Client: The target is the protein component of bacterial ribonuclease P, the enzyme that trims the leading end of precursor tRNAs. Target sequence: MAEQEHRLVTGIFLLSDNAYTKADRLRKRSEFVQVSQQGRKVQNRYFIACYCPGQNSASRIGITVTKRVGKAVTRNRIKRIVREHFRLNRKCTQPYLDINVIAKKEAVDLTSEEMFHSLNGLFEKIKRACCH
The binder is a small helical protein of 85 residues. Starting design: MSLSEEEAKEFGEYMLILYEILSEDYEGPEKMIAAEDVLKIAKKQYGLSEEEILEIAENVEPDDEEGAKLHKEFLKLLREYIANQ

Computed backbone of the complex, before any changes:
Amino acid sequence: MAEQEHRLVTGIFLLSDNAYTKADRLRKRSEFVQVSQQGRKVQNRYFIACYCPGQNSASRIGITVTKRVGKAVTRNRIKRIVREHFRLNRKCTQPYLDINVIAKKEAVDLTSEEMFHSLNGLFEKIKRACCH
Amino acid sequence: MSLSEEEAKEFGEYMLILYEILSEDYEGPEKMIAAEDVLKIAKKQYGLSEEEILEIAENVEPDDEEGAKLHKEFLKLLREYIANQ
Repeated sequence: MAEQEHRLVTGIFLLSDNAYTKADRLRKRSEFVQVSQQGRKVQNRYFIACYCPGQNSASRIGITVTKRVGKAVTRNRIKRIVREHFRLNRKCTQPYLDINVIAKKEAVDLTSEEMFHSLNGLFEKIKRACCH
Repeated sequence: MSLSEEEAKEFGEYMLILYEILSEDYEGPEKMIAAEDVLKIAKKQYGLSEEEILEIAENVEPDDEEGAKLHKEFLKLLREYIANQ
């Protein structure tokens, strides 16, 4: 009982820490601004990606889906699909990147398969730009 | 650098999206911080003057009512920021 409640609280706490607080928003906002100012941008019909070299030994992803895209359920679905795509495809060759992905309204109507296809195209544009 | 008509439209839409993202947690006068950050990003990415950026932003054609409200708000703040430079 207590161990299960501790694990559930710990799991919820981890998700809350990753989800956002006001303070995290301000620091996350400055990272978003820096990547947007100093990085490169690619896009397709459904997504925008801004990316720059990361300072870590692995690529990181931030995912933004604004309120205009849809209701919370829809926005969370898109975020989950983008995260899953990133986890399955994180073998981007060097250099490691910090990447902000922004979903456009047009992404709402995509199936998971169509969304994966669109994200594949987006990340191929990044790969081509990095490999000149 | 000269942008094509399609590039300018894409850039204008991008600026509105950036404003939406950066202004989400601000209210009232604090939303000016978001407009300023959008302007900084736009200058850095394209090397355009503030006047050129404003013209591109003014030509955005939002596709829904919420977008139109954001657009009007963004333009008001952008004009105020530029005028007070």
How does it sit?

Consultant: All the structures and rankings here are computed, and no experiment has confirmed them. In the model, the binder's helix 1 supplies much of the contact. Its Leu18, Ile21 and Leu22 pack on target Phe32, and Ile21 also reaches Thr64, Thr66 and Ile102. Tyr14 lies on target Lys41 and Ile48, while Glu10 packs on Gln43. Around this greasy center, binder acids face a basic surface: Glu20 pairs with target Arg68, Glu24 and Asp25 with Arg25, Asp37 with Arg29, and Asp63 and Asp64 with Lys105. On helix 2, Ile41 packs on target Ser36 and Gln37.

Client: Trial 1 makes four replacements: Ser2Asn near the start of the chain, Tyr26Leu in the loop after helix 1, and Glu36Lys and Lys40Gly on helix 2. What do the old residues do?

Consultant: Tyr26 hydrogen-bonds to target Arg29 and packs on it. Lys40 only grazes Gln37, and Ser2 and Glu36 have no steady contact. The set is favored by the calculation and becomes the current lead. Leu26 keeps just a light touch on Arg29, and the other three positions change little at the interface. The contacts don't explain the gain, and it can't be assigned to any one replacement.

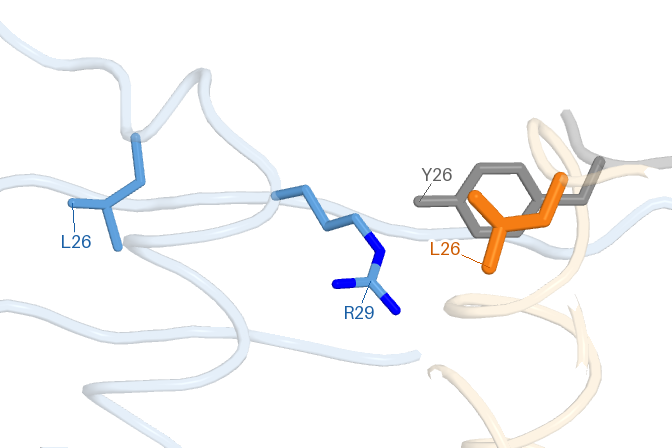
Tyr26Leu beside target Leu26 and Arg29, with the old side chain gray, the new one orange and the target residues blue. Only one of the repeated predictions is pictured each time, with dashes for its possible hydrogen bonds; the text counts only contacts that most of the models share.

Client: Trial 2 pairs Glu10Pro, on helix 1, with Asp37Leu, on helix 2.

Consultant: In the current lead, Glu10 lightly touches target Gln43, while Asp37 forms a salt bridge with Arg29 and packs on Val33. The pair is strongly disfavored by the calculation, so the lead stands. The model no longer settles on a trustworthy placement, which leaves no new contacts to read. A likely reason is that leucine has no charge to offer Arg29, though the proline may be as much to blame.

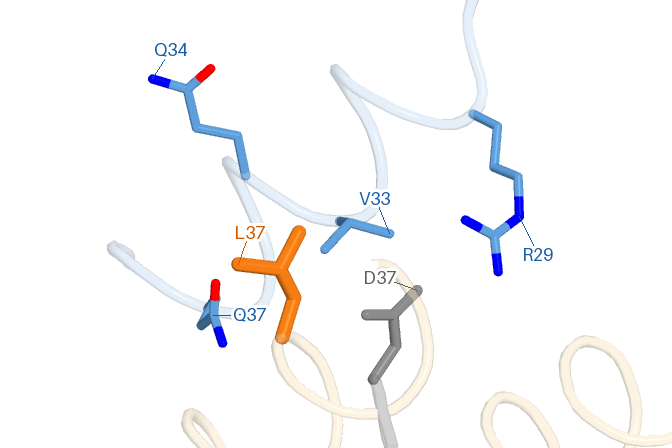
Asp37Leu, laid onto the earlier design's pose, with target Arg29, Val33, Gln34 and Gln37.

Client: Trial 3 has Met15Ile on helix 1 and Lys44Gly on helix 2.

Consultant: Met15 has no steady target contact, and Lys44 packs on target Gln37. Together the replacements are superior by the score, and both are carried into the current lead. Gly44 makes only slight contact with Gln37, while the unchanged Glu10 now packs on Gln43. That is a modest trade, and it doesn't clearly account for the improvement.

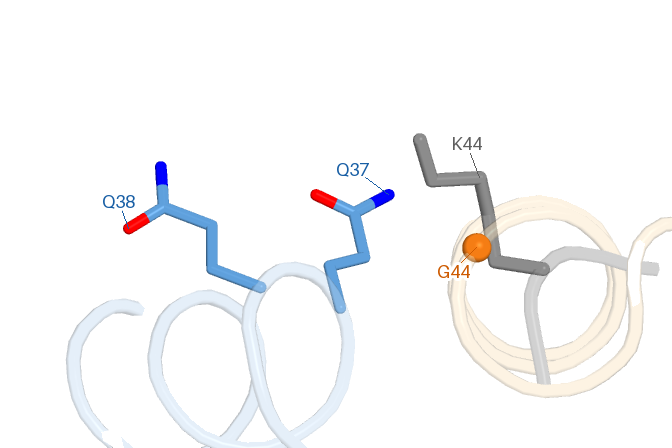
Lys44Gly with target Gln37 and Gln38.

Client: Trial 4 changes three positions on helix 2, Ala34Asp, Asp37Gln and Ile41Tyr, plus Asp64Glu in a loop.

Consultant: Ala34 brushes target Arg29, and Asp37 pairs with that same arginine. Ile41 packs on Ser36 and Gln37, and Asp64 bridges to Arg68 and Lys105. The group is expected to hurt badly and is not kept. Again no dependable placement emerges. Glutamine is polar but uncharged, so losing the ionic partner of Arg29 may contribute; the other three can't be cleared.

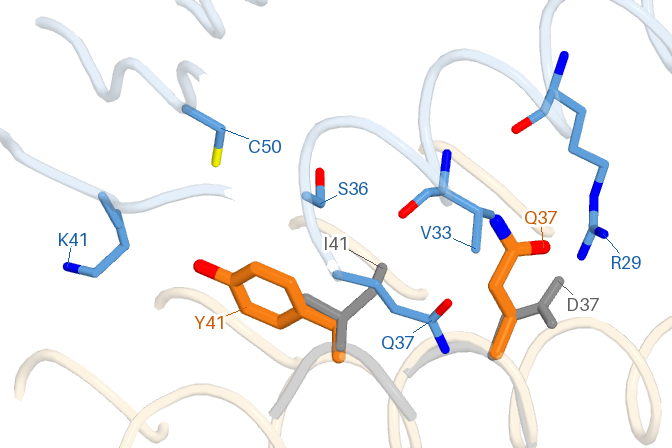
Ile41Tyr and Asp37Gln, laid onto the earlier design's pose, with target Arg29, Val33, Ser36, Gln37, Lys41 and Cys50.

Client: Trial 5 puts Leu18Tyr, Ile21Asp and Glu24Gln on helix 1, and Glu66Tyr on helix 4.

Consultant: Leu18 packs on target Phe32, and Ile21 on Phe32, Thr64, Thr66 and Ile102. Glu24 skims Lys67, and Glu66 packs on Arg68. By the score the set is far inferior to the current lead, which is unchanged, and the model loses confidence in where the binder sits. The plainest suspect is Ile21Asp, which puts a charge where a greasy side chain meets Phe32 and Ile102.

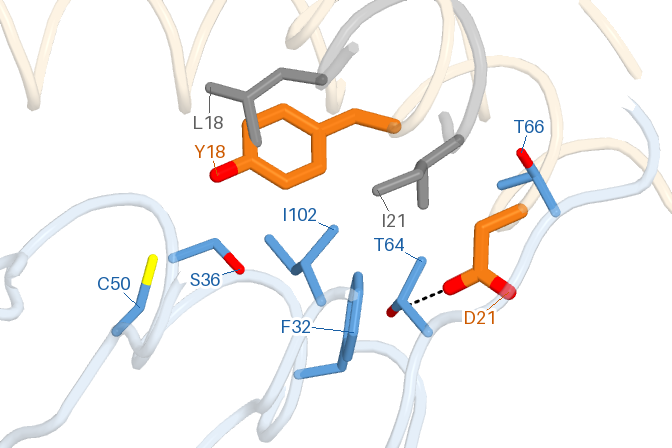
Ile21Asp and Leu18Tyr with target Phe32, Ser36, Cys50, Thr64, Thr66 and Ile102.

Client: Trial 6 combines Tyr14Phe on helix 1 with Tyr81Glu on helix 4.

Consultant: Tyr14 packs on target Lys41 and Ile48; Tyr81 has no steady contact. The pair is disfavored by the calculation and is dropped. Phe14 keeps both neighbors and adds Cys50. Elsewhere, Gln45 loses its hydrogen bond to the backbone of Ser36, and Asp63 its salt bridge with Lys105. Losing the tyrosine hydroxyl may matter, but this trial alone can't show it.

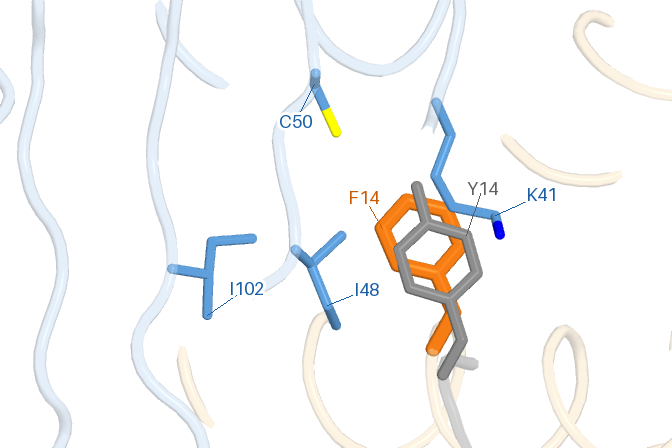
Tyr14Phe with target Lys41, Ile48, Cys50 and Ile102.

Client: Trial 7 has Glu50Asp and Asn59Lys, both on helix 3.

Consultant: Neither old residue has a steady target contact. The calculation puts the result level with the current lead, so the replacements are not adopted. Asp50 and Lys59 don't reach the target either, which fits the flat outcome.

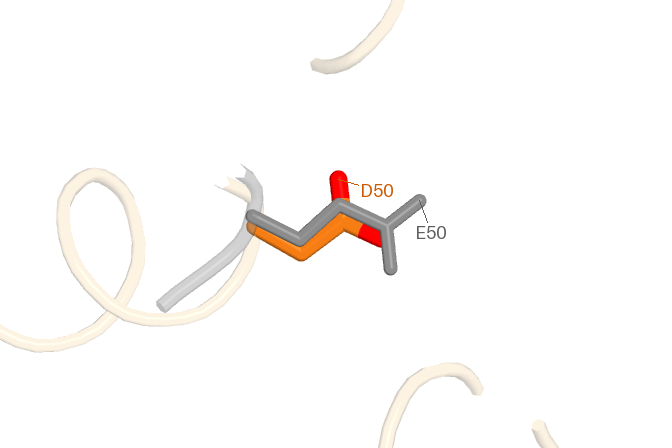
Glu50Asp, with no target residue close enough to be drawn.

Client: Trial 8 returns to Tyr14Phe, now with Ala35Val on helix 2.

Consultant: Tyr14 still rests on target Lys41 and Ile48, and Ala35 makes no steady contact. The combination is inferior by the score, and the lead holds. Phe14 again gains Cys50, but binder Tyr46 loses its hydrogen bond to Lys41 and its packing there. With a different partner and the same direction, suspicion grows that position 14 needs its hydroxyl.

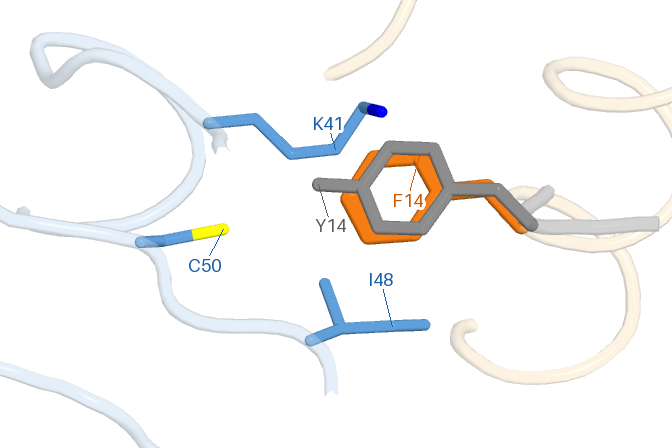
Tyr14Phe with target Lys41, Ile48 and Cys50.

Client: Trial 9 keeps Tyr14Phe but pairs it with Lys76Arg on helix 4.

Consultant: Tyr14's contacts are as before, and Lys76 has none that are steady. This too is expected to hurt, and it is not carried forward. Phe14 packs on target Lys41, Ile48 and Cys50, Glu13 gains a salt bridge with Lys104, and Tyr46 again lets go of Lys41. Tyr14Phe is the shared element in three losing pairs, so the missing hydroxyl is the likeliest common cause, though it is never tested alone.

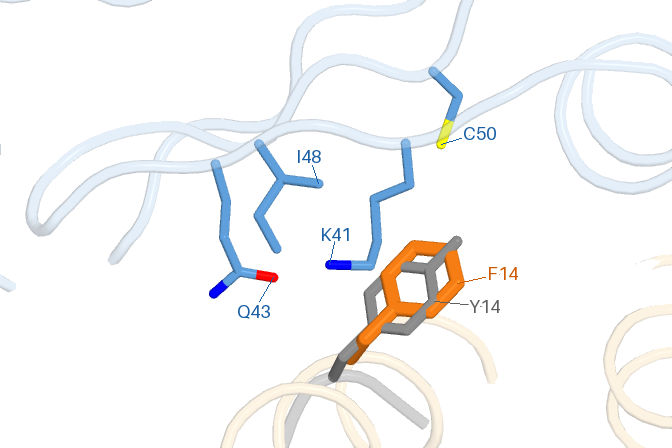
Tyr14Phe with target Lys41, Gln43, Ile48 and Cys50.

Client: Trial 10 makes two replacements on helix 1, Ile17Gln and Glu20Asp.

Consultant: Ile17 grazes target Ile48 and Ile102. Glu20 hydrogen-bonds to Thr66, packs on Thr66 and Arg68, and pairs ionically with Arg68. The calculation strongly disfavors the change, and the lead stays put. Gln17 packs on Ile102 and hydrogen-bonds to the backbone of Ala103, yet Asp20 loses the salt bridge while keeping its other contacts. Aspartate's shorter side chain may hold Arg68 less well.

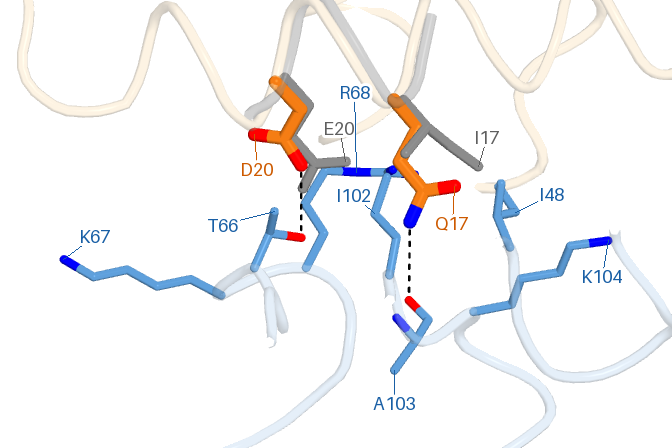
Glu20Asp and Ile17Gln with target Ile48, Thr66, Lys67, Arg68, Ile102, Ala103 and Lys104.

Client: Trial 11 has Phe11Arg and Leu18Thr, both on helix 1.

Consultant: Phe11 has no steady target contact, and Leu18 packs on Phe32. The score barely separates this version from the current lead, which is retained. Thr18 only brushes Phe32, as expected of a smaller, more polar side chain. New contacts elsewhere, including Glu13 with Lys104 and Ile17 with Ile102, may offset that loss.

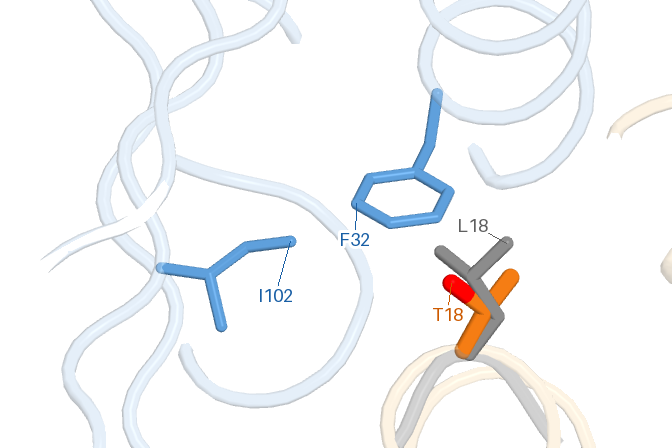
Leu18Thr with target Phe32 and Ile102.

Client: Trial 12 brings Glu20Asp back, this time with Ile41Leu on helix 2.

Consultant: Glu20 has the Thr66 and Arg68 contacts already described, and Ile41 packs on target Ser36 and Gln37. The pair is far inferior by the score and is set aside. Here Asp20 keeps its hydrogen bond and salt bridge but no longer packs on Arg68. Leu41 keeps only Gln37, and Tyr46 loses Lys41. The shorter acid again seems a weaker match for Arg68, but Ile41Leu may share the blame.

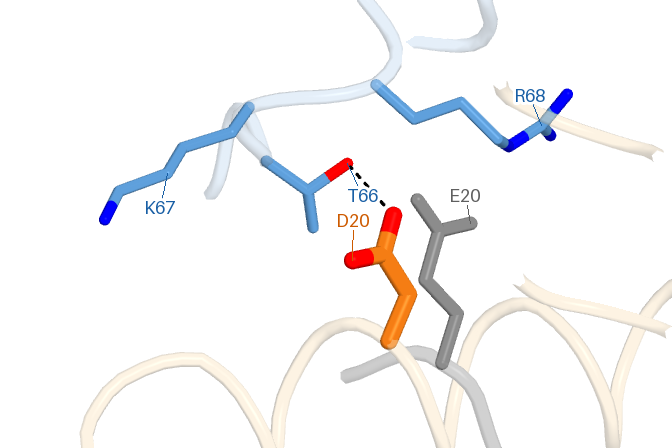
Glu20Asp with target Thr66, Lys67 and Arg68.

Client: Trial 13 makes four replacements along helix 1: Glu10Gln, Tyr14Phe, Glu20Val and Leu22Met.

Consultant: Glu10 hydrogen-bonds to target Gln43 and packs on it. Leu22 packs on Arg29, Phe32 and Val33, and its backbone hydrogen-bonds to Arg29. Tyr14 and Glu20 sit as before. The group is expected to hurt severely, so nothing is kept. Gln10 loses its steady contact, Phe14 behaves as in earlier trials, and Met22 preserves all of Leu22's contacts. Val20 merely packs on Thr66; with no charge, it can't pair with Arg68, a probable part of the loss.

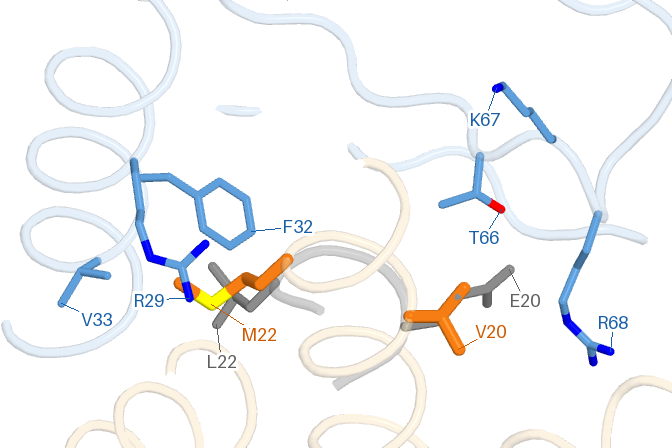
Leu22Met and Glu20Val with target Arg29, Phe32, Val33, Thr66, Lys67 and Arg68.

Client: Trial 14 has Glu10Pro and Leu22Tyr on helix 1, and Asp37Glu and Tyr46Leu on helix 2.

Consultant: Glu10 holds target Gln43, Leu22 covers Arg29, Phe32 and Val33, Asp37 pairs with Arg29 and packs on Val33, and Tyr46 hydrogen-bonds to Lys41 and packs on it. The set is heavily disfavored by the calculation, leaving the lead as it is. Glu37 keeps both of its contacts, and Tyr22 adds a hydrogen bond to the backbone of Phe32. Against that, Pro10 loses Gln43, Leu46 hardly meets Lys41, and Leu18 and Ile21 come off Phe32. The bulkier Tyr22 may be crowding those two, but the trial doesn't isolate it.

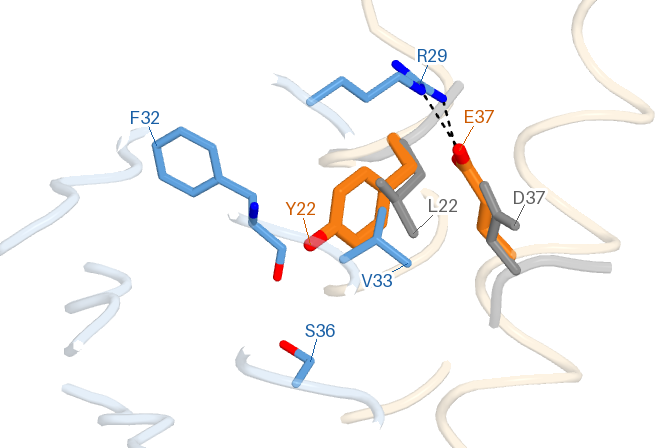
Leu22Tyr and Asp37Glu with target Arg29, Phe32, Val33 and Ser36.

Client: Trial 15 has Glu10Arg and Leu22Val on helix 1, Asp64Tyr in a loop and Leu70Lys on helix 4.

Consultant: Glu10 and Leu22 have the contacts just described. Asp64 bridges to target Arg68 and Lys105, and Leu70 lightly touches Arg68. By the score this is much inferior, and the current lead remains. Arg10 keeps Gln43 but comes near Lys104, a like charge. Val22 loses its packing on Arg29, Tyr64 packs on Arg68 without a salt bridge, and Lys70 has no steady contact. Glu20 also loses Thr66. Swapping acid for base or neutral side chains beside a basic surface is a plausible cause.

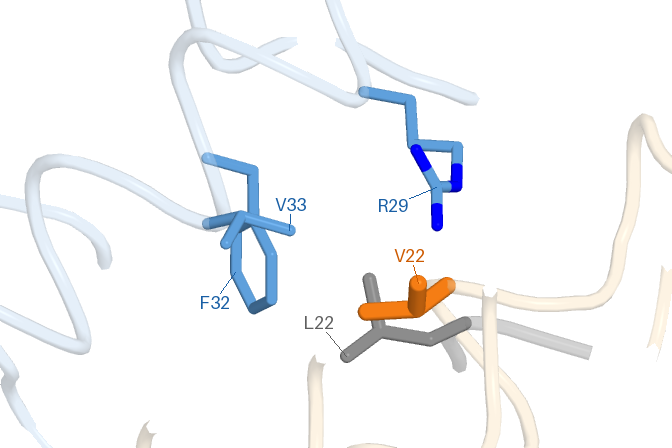
Leu22Val with target Arg29, Phe32 and Val33.

Client: Trial 16 has Glu10His and Ile17His on helix 1, Leu26Ile in the following loop and Ile33Val on helix 2.

Consultant: Glu10 holds target Gln43, Ile17 skims Ile48 and Ile102, and Leu26 and Ile33 each lightly touch Arg29. The group is expected to do far worse and is rejected. The binder moves to a different pose, where His10 grazes target Leu15, Val33 grazes Arg77, and His17 and Ile26 have no steady contact. The contacts don't show which replacement causes the shift.

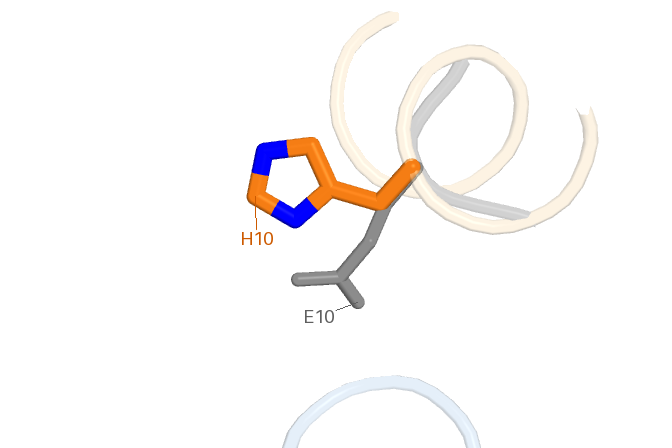
Glu10His, with the old binder laid onto the new pose and no target residue close enough to be drawn.

Client: So which design finishes on top?

Consultant: The lead from trial 3, which carries Ser2Asn, Met15Ile, Tyr26Leu, Glu36Lys, Lys40Gly and Lys44Gly. The calculation ranks it far above the start, with a confident predicted interface. Final design: MNLSEEEAKEFGEYILILYEILSEDLEGPEKMIAAKDVLGIAKGQYGLSEEEILEIAENVEPDDEEGAKLHKEFLKLLREYIANQ

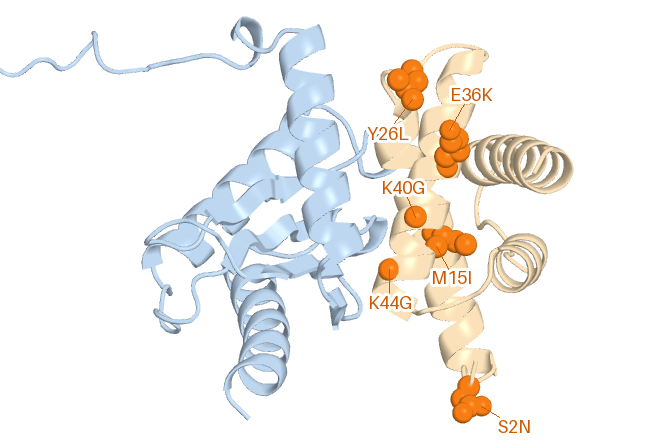
The whole final complex, with the target pale blue, the binder pale orange and the side chains that differ from the start shown as orange spheres.

Client: What does this target want from a binder?

Consultant: The predictions favor a greasy center ringed by acids. Leu18, Ile21 and Leu22 cover target Phe32, and Ile21 also meets Ile102, so a charge at position 21 looks risky. Leu18 has some leeway, since threonine there comes out level in company with Phe11Arg. At position 22, methionine, tyrosine and valine all appear only in losing groups, so none is shown to be at fault.

Among the acids, Glu20 has the steadiest support: aspartate and valine both fall far behind, always alongside other changes. An acid at position 37 suits Arg29. Glutamate keeps that contact, but its group still loses. Asp63 and Asp64 face Arg68 and Lys105, where negative charge makes sense. Glu10 serves Gln43, and every group that replaces it does much worse.

Tyrosine is the better-supported choice at position 14, and Tyr46 is worth keeping for its contact with Lys41. Ile41 suits Ser36 and Gln37, though its replacements are never tested alone.

The things to avoid are proline at position 10, added positive charge facing the basic surface, and the loss of several anchors at once. Tyr26 and Lys44 appear expendable, since the groups that replace them win despite lighter contact. All of this is guidance from predictions, and whether the final design binds is still unknown.